# A minibinder against an archaeal Lrp/AsnC regulator

A tryptophan in a loop is the most distinctive residue of this binding site, which extends across strands bearing aliphatic side chains, a tyrosine and several charged groups. The target is an archaeal transcriptional regulator of the Lrp/AsnC family, and the binder is a helical protein of 77 residues.

Target sequence: MKNKKRVMAYVLAVVATGREYDIFEQVLKLKGVKEAVITYGLWDLVLKIEVDDLTELDKVISKIRTLHGIERTTTLIGV

Starting binder: SRAERLLRAVDAAAREGSSASIFNFLEEIEGEVSQNVFKLVASFLATAYEQKPSSEEEFEEIAEEYREMIREEIANQ

Folding the sequences together gives this model.
């Protein structure tokens, strides 16, 4: 009998200057986003996501990418 | 040193370069290093993953400043 395995990922994002904290607060409200931190360098945010399957991951990533001020994202999927 | 052991492991994860290897590395160190160190490592590995450096010179262009920041952050703890 297979154990159910959830899908986990880190998403890193570049956001528009001045939008960091507003986007930070918005992403924490999204279903599946477990942690968010503001970071340095070429990226502004690191998100940890845990969802039931790849379909739910795609939905969360799509929601993130539609937030006003999100300029670029990269996803590191654990599976 | 502690910093150099971490940096060797970070370097290995960056060079392996798969989404899964980087995810697993980040998950392993989360909670084992300070949040500031975690942020720097995550930013470095994501940058390397996105840019896909094809030469040692390109890799070092990404890596040099991140390594110094990680060393400094560990030294200040």
């Amino acid at each position: 009998m297979k154990n159910k395995k959830r899908v986990m990922a880190y998403v890193l994002a570049v956001v528009a200057t001045g939008r960091e904290y507003d986007i930070f607060e918005q992403v924490l409200k999204l279903k599946g986003v477990k942690e968010a931190v503001i970071t340095y360098g070429l990226w502004d945010l690191v998100l940890k996501i845990e969802v039931d399957d790849l379909t739910e991951l795609d939905k969360v990533i799509s929601k993130i990418r539609t937030l006003h001020g999100i300029e670029r994202t990269t996803t590191l999927i654990g599976v | 040193s502690r910093a150099e052991r971490l940096l060797r492991a970070v370097d290995a994860a960056a060079r392996e370069g798969s989404s899964a290897s980087i995810f697993n590395f980040l998950e392993e160190i989360e909670g084992e290093v300070s949040q500031n160190v975690f942020k720097l490592v995550a930013s470095f590995l994501a940058t390397a993953y996105e840019q896909k450096p094809s030469s040692e010179e390109e890799f070092e262009e990404i890596a040099e400043e991140y390594r110094e920041m990680i060393r400094e952050e560990i030294a200040n703890q």

All structures and binding outcomes here come from computational prediction, not measurement. Each variant adds one mutation to the best design so far, initially the starting binder, and only improvements are carried forward.

## 1. Tyrosine in place of Phe38

The binder's Phe38, in helix 3, rests against the target's Tyr10. With tyrosine in its place, the binder is predicted to underperform the starting design. No reliable complex emerges, but the added hydroxyl may be hard to accommodate where the rings meet.

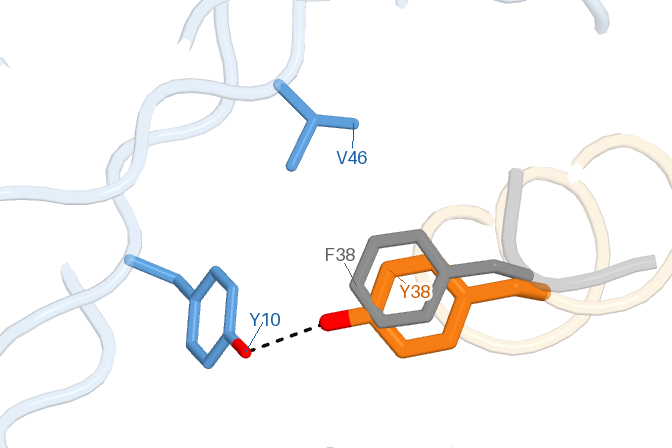
Tyrosine in place of Phe38 beside target Tyr10 and Val46, with the old side chain gray, the new one orange and target residues blue. Dashes in these pictures mark polar contacts in a single prediction; the text follows the consensus of the predictions, so the two can differ.

## 2. Alanine in place of Ser19

The binder's Ser19, in helix 2, touches the target's Leu76 and hydrogen-bonds to the backbone of Ile77. With alanine, the binder likely ranks alongside the best design so far. The Leu76 contact survives without the hydrogen bond, suggesting that the hydroxyl contributes little.

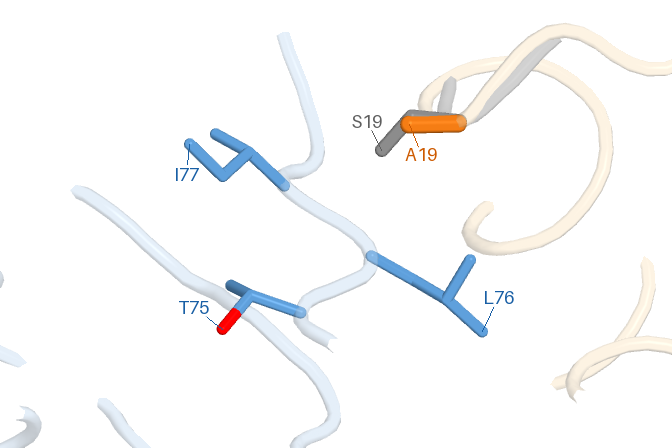
Alanine in place of Ser19, near target Leu76 and Ile77.

## 3. Phenylalanine in place of Ser19

This mutation puts a ring where the same serine meets the target's Leu76 and Ile77. With phenylalanine, the predicted affinity falls sharply. The binder has no dependable placement, probably because the ring cannot fit so close to the target's strand.

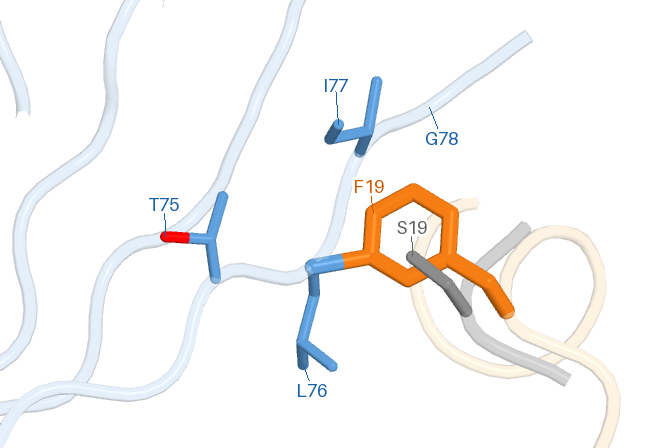
Phenylalanine in place of Ser19, near target Leu76, Ile77 and Gly78.

## 4. Leucine in place of Tyr49

The binder's Tyr49, in helix 3, lies against the target's Thr74 and Leu76. If we introduce leucine, we can expect looser binding. The modelled arrangement becomes uncertain; a shorter, branched side chain may cover this surface less well than a flat ring.

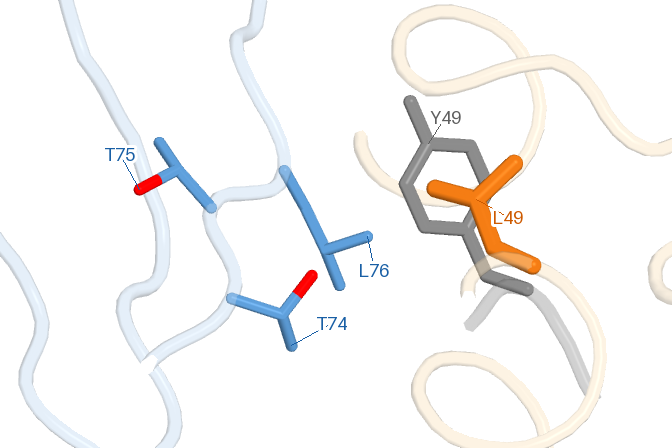
Leucine in place of Tyr49, near target Thr74 and Leu76.

## 5. Alanine in place of Glu50

The binder's Glu50, in helix 3, touches the target's Trp43 and forms a salt bridge with Arg72. With alanine there, the binder is predicted to underperform the best design so far. No convincing complex results, perhaps because this design depends on the contacts that alanine is too short to make.

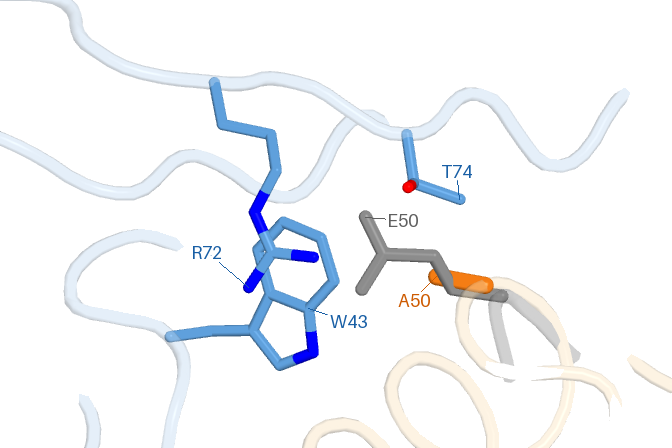
Alanine in place of Glu50, near target Trp43 and Arg72.

## 6. Phenylalanine in place of Tyr49

This mutation removes only the hydroxyl from the binder residue that covers the target's Thr74 and Leu76. With phenylalanine, the binder likely ranks level with the best design so far. It keeps the Leu76 contact and loses Thr74. Taken with the leucine variant, this suggests that the ring is the useful part.

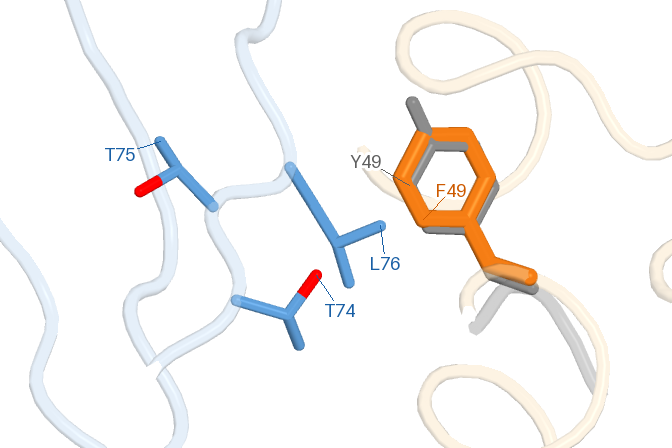
Phenylalanine in place of Tyr49, near target Thr74 and Leu76.

## 7. Methionine in place of Thr47

The binder's Thr47, in helix 3, meets the target's loop, touching Leu42 and hydrogen-bonding to Trp43. With methionine, the computed affinity falls. The complex is not reliably modelled, and either the lost hydroxyl or the added length could be responsible.

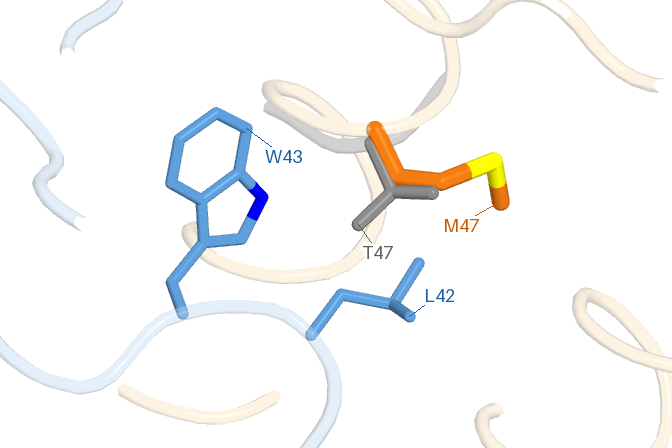
Methionine in place of Thr47, near target Leu42 and Trp43.

## 8. Asparagine in place of Glu30

The binder's Glu30, in a loop, hydrogen-bonds to the target's Tyr10 and forms a salt bridge with Lys48, but also lies near the negative Glu35. If we introduce asparagine, we can expect steady binding. The Tyr10 bond remains, and the binder's Glu27 now also touches and hydrogen-bonds to that tyrosine. Removing the charge ends both an attraction and a repulsion, which may roughly cancel.

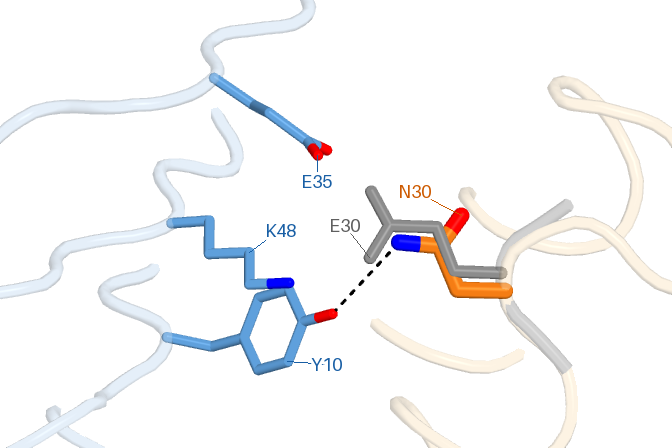
Asparagine in place of Glu30, near target Tyr10, Glu35 and Lys48.

## 9. Leucine in place of Ser19

The binder's Ser19, still beside the target's Leu76 and Ile77, now gives way to a branched hydrocarbon. With leucine there, the binder is predicted to underperform the best design so far by a wide margin. Its position on the target is unresolved. Since alanine is tolerated and both larger residues are not, size appears to be the limit.

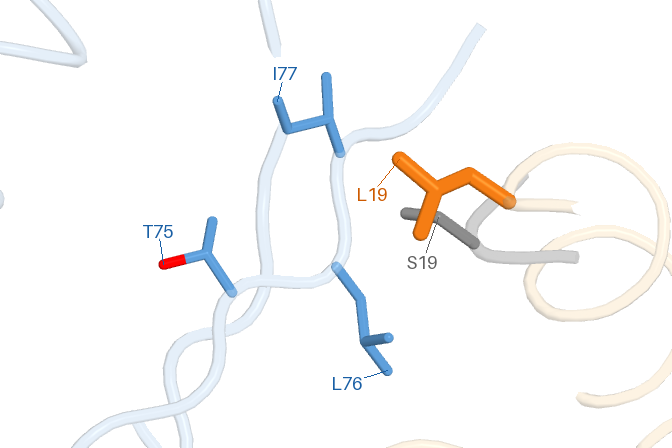
Leucine in place of Ser19, near target Leu76 and Ile77.

## 10. Lysine in place of Glu30

This mutation reverses the binder's charge beside the target's Tyr10, Glu35 and Lys48. With lysine, the binder likely ranks above the best design so far, and the mutation is carried forward.

Lys30 forms a salt bridge with Glu35, although it gives up the Tyr10 hydrogen bond and sits near the positive Lys48. The binder's Phe23 loses touch with the target's Ile77, while its Glu27 engages Tyr10. That Glu27 shift also accompanies asparagine, so the new salt bridge is the likelier source of the gain. Glu27 already offers Lys48 a partner, which may make the reversal affordable.

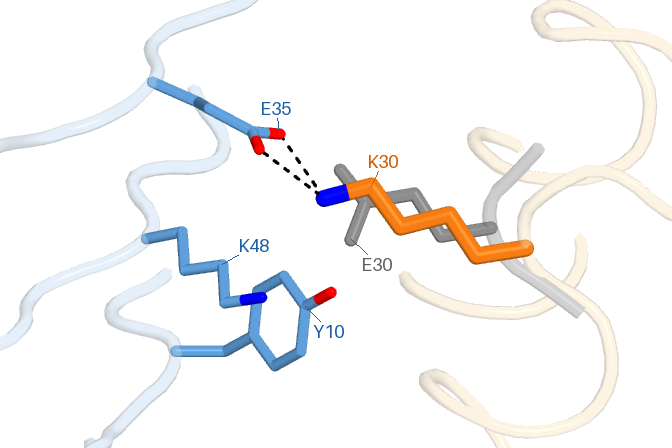
Lysine in place of Glu30, near target Tyr10, Glu35 and Lys48.

## 11. Glutamate in place of Phe23

The binder's Phe23, in helix 2, nestles among the target's Met8, Ala9, Tyr10 and Gly78. With glutamate, the predicted affinity drops steeply. No trustworthy complex is found. A carboxylate would probably have to shed water on this largely nonpolar patch, with no opposite charge to compensate.

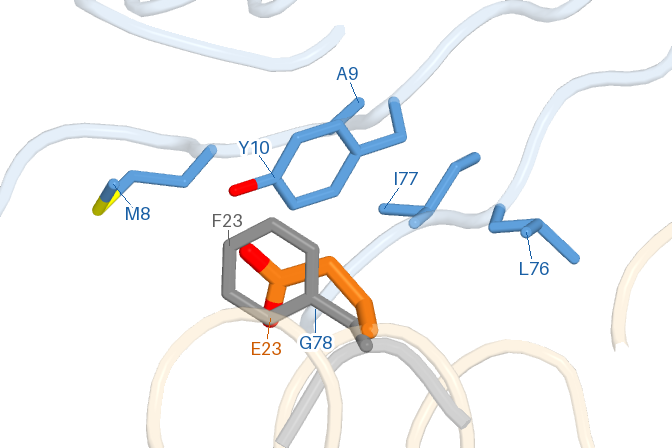
Glutamate in place of Phe23, near target Met8, Ala9, Tyr10 and Gly78.

## 12. Methionine in place of Ile22

The binder's Ile22, in helix 2, leans on the target's Leu76. If we introduce methionine, we can expect tighter binding, and this variant becomes the best design so far. Met22 touches the same leucine, so the contacts alone do not explain the gain. Its flexible, unbranched chain may simply fit more comfortably.

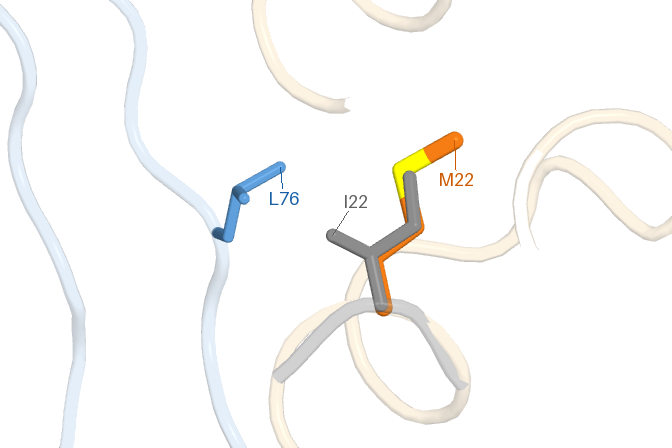
Methionine in place of Ile22, beside target Leu76.

## 13. Glycine in place of Lys39

The binder's Lys39, in helix 3, lies along the target's Val37 and Thr39 and hydrogen-bonds to the backbone of Ile38. With glycine there, the binder is predicted to outperform the best design so far by a wide margin, and the mutation is kept.

The backbones of the binder's Gly39 and Leu40 now hydrogen-bond to the target's Thr39. The binder's Gln35 reaches the target's Val37 and its Lys30 bonds to Tyr10, while its Ala20 loses a backbone hydrogen bond with Ile77. Glycine usually destabilizes a helix, but here removing the side chain seems to let the helix settle closer to the target.

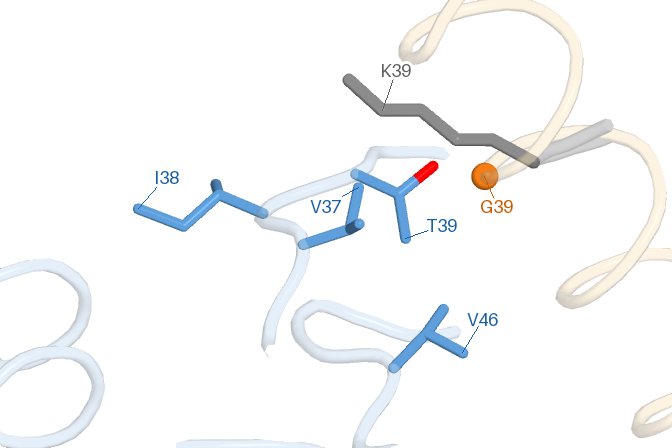
Glycine in place of Lys39, near target Val37, Ile38 and Thr39.

## 14. Alanine in place of Glu50

This mutation returns in a binder carrying Lys30, Met22 and Gly39, where Glu50 still touches the target's Trp43 and pairs with Arg72. With alanine, the binder likely ranks alongside the best design so far. Ala50 only grazes the target's Trp43 and Thr74, and the binder's Phe23 slips from Ile77, a contact it had regained. The contrast with variant 5 suggests that an interface better anchored elsewhere can spare this salt bridge.

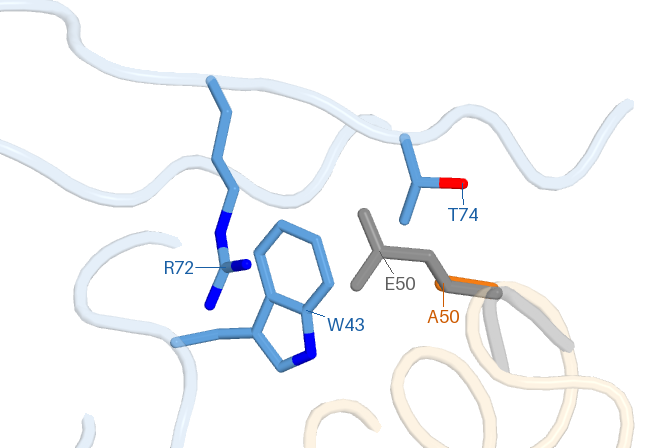
Alanine in place of Glu50, near target Trp43, Arg72 and Thr74.

## 15. Arginine in place of Ala20

The binder's Ala20, in helix 2, touches the target's terminal Val79. With arginine, the predicted affinity stays about where it was. Arg20 hydrogen-bonds to the valine's backbone, but such a bond at the edge of a site probably gains little over bonding to water.

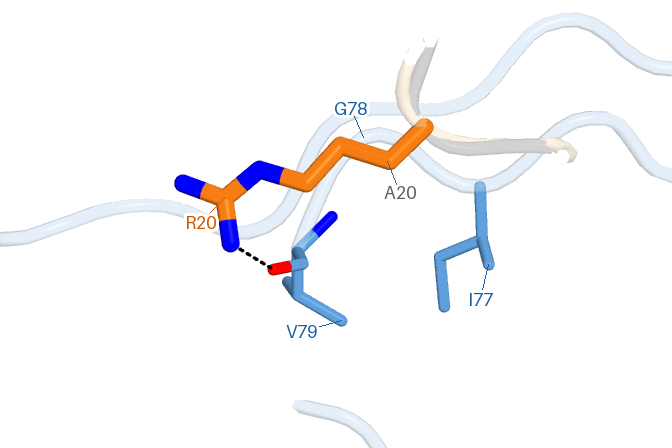
Arginine in place of Ala20, near target Ile77, Gly78 and Val79.

## 16. Threonine in place of Ala46

The binder's Ala46, in helix 3, fits against the target's Leu12 and Trp43. If we introduce threonine, we can expect looser binding. Thr46 keeps those contacts and reaches the target's Thr74, as do the binder's Tyr49 and Glu50, while its Phe23 loses Ile77. The added contacts do not account for the decline; a polar, branched residue may suit both the helix and this nonpolar spot poorly.

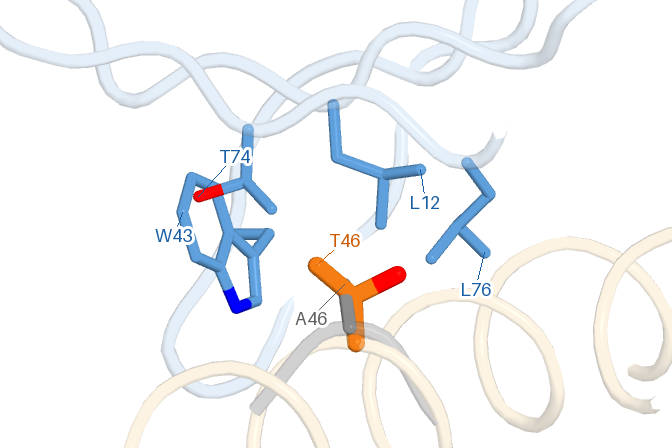
Threonine in place of Ala46, near target Leu12, Trp43 and Thr74.

## 17. Serine in place of Ala20

This mutation adds a hydroxyl to the binder's alanine beside the target's Val79. With serine there, the binder is predicted to match the best design so far. Ser20 merely brushes Ile77 and Val79, and the binder's Lys30 loses its bond to the target's Tyr10. As arginine is also tolerated, position 20 appears permissive.

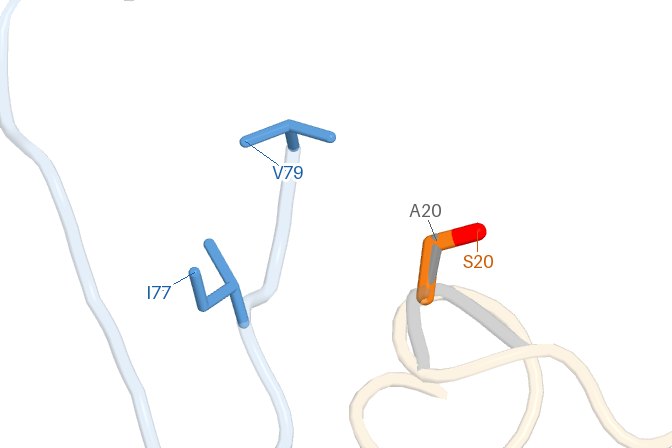
Serine in place of Ala20, near target Ile77 and Val79.

## 18. Tryptophan in place of Phe23

The binder's Phe23 now contacts the target's Met8, Ala9, Tyr10, Ile77 and Gly78. With tryptophan, the binder likely ranks below the best design so far. Trp23 touches the same residues, but the binder's Lys30 loses its bond to Tyr10 and is no longer close to Lys48. The larger ring may disturb the neighboring fit without reaching anything new.

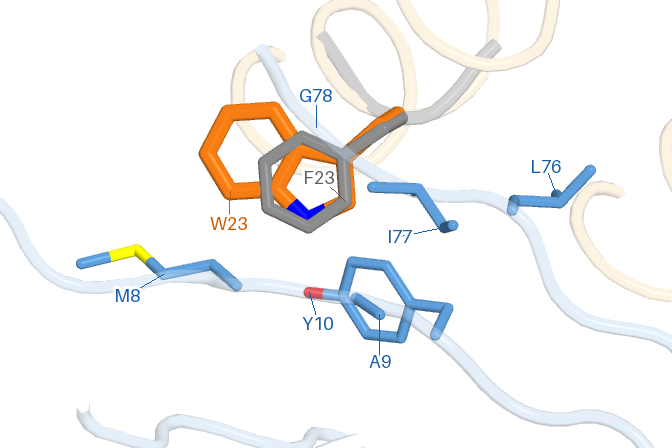
Tryptophan in place of Phe23, near target Met8, Tyr10, Ile77 and Gly78.

## The resulting design

The best design overall is variant 13, with methionine in place of Ile22, lysine in place of Glu30 and glycine in place of Lys39. It is predicted to bind far better than the starting binder, through a confidently modelled interface.

Final binder: SRAERLLRAVDAAAREGSSASMFNFLEEIKGEVSQNVFGLVASFLATAYEQKPSSEEEFEEIAEEYREMIREEIANQ

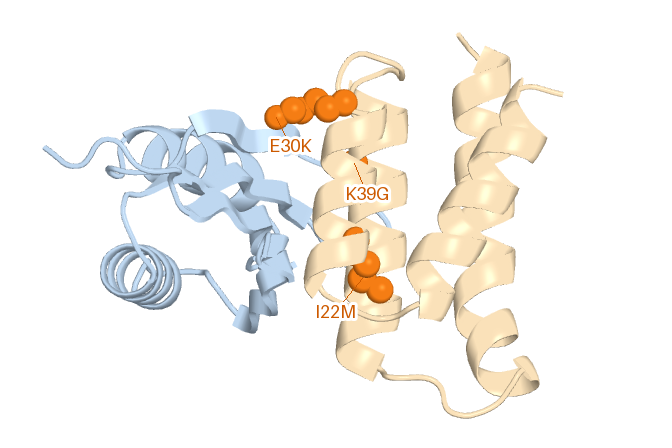
The whole final complex, with the target pale blue, the binder pale orange and side chains that differ from the start as orange spheres.

## What this target wants

The predictions favor aromatic rings of the appropriate size on the target's strands: phenylalanine at binder position 23 near Met8 and Tyr10, phenylalanine at 38 against Tyr10, and tyrosine or phenylalanine at 49 over Leu76. Methionine at 22 is preferred to isoleucine against that same leucine.

Close approaches appear to need small binder residues: glycine at 39, where the backbone can bond to the target's Thr39, serine or alanine at 19, and alanine at 46. Among polar contacts, the models favor lysine at binder position 30 facing the target's Glu35, and threonine at 47 bonding to Trp43. The salt bridge from position 50 seems dispensable in the final design, and position 20 accepts varied chemistry.

The predictions argue most strongly against bulk at binder position 19 and a negative charge at 23. They also disfavor tryptophan at 23, tyrosine at 38, threonine at 46, methionine at 47 and leucine at 49.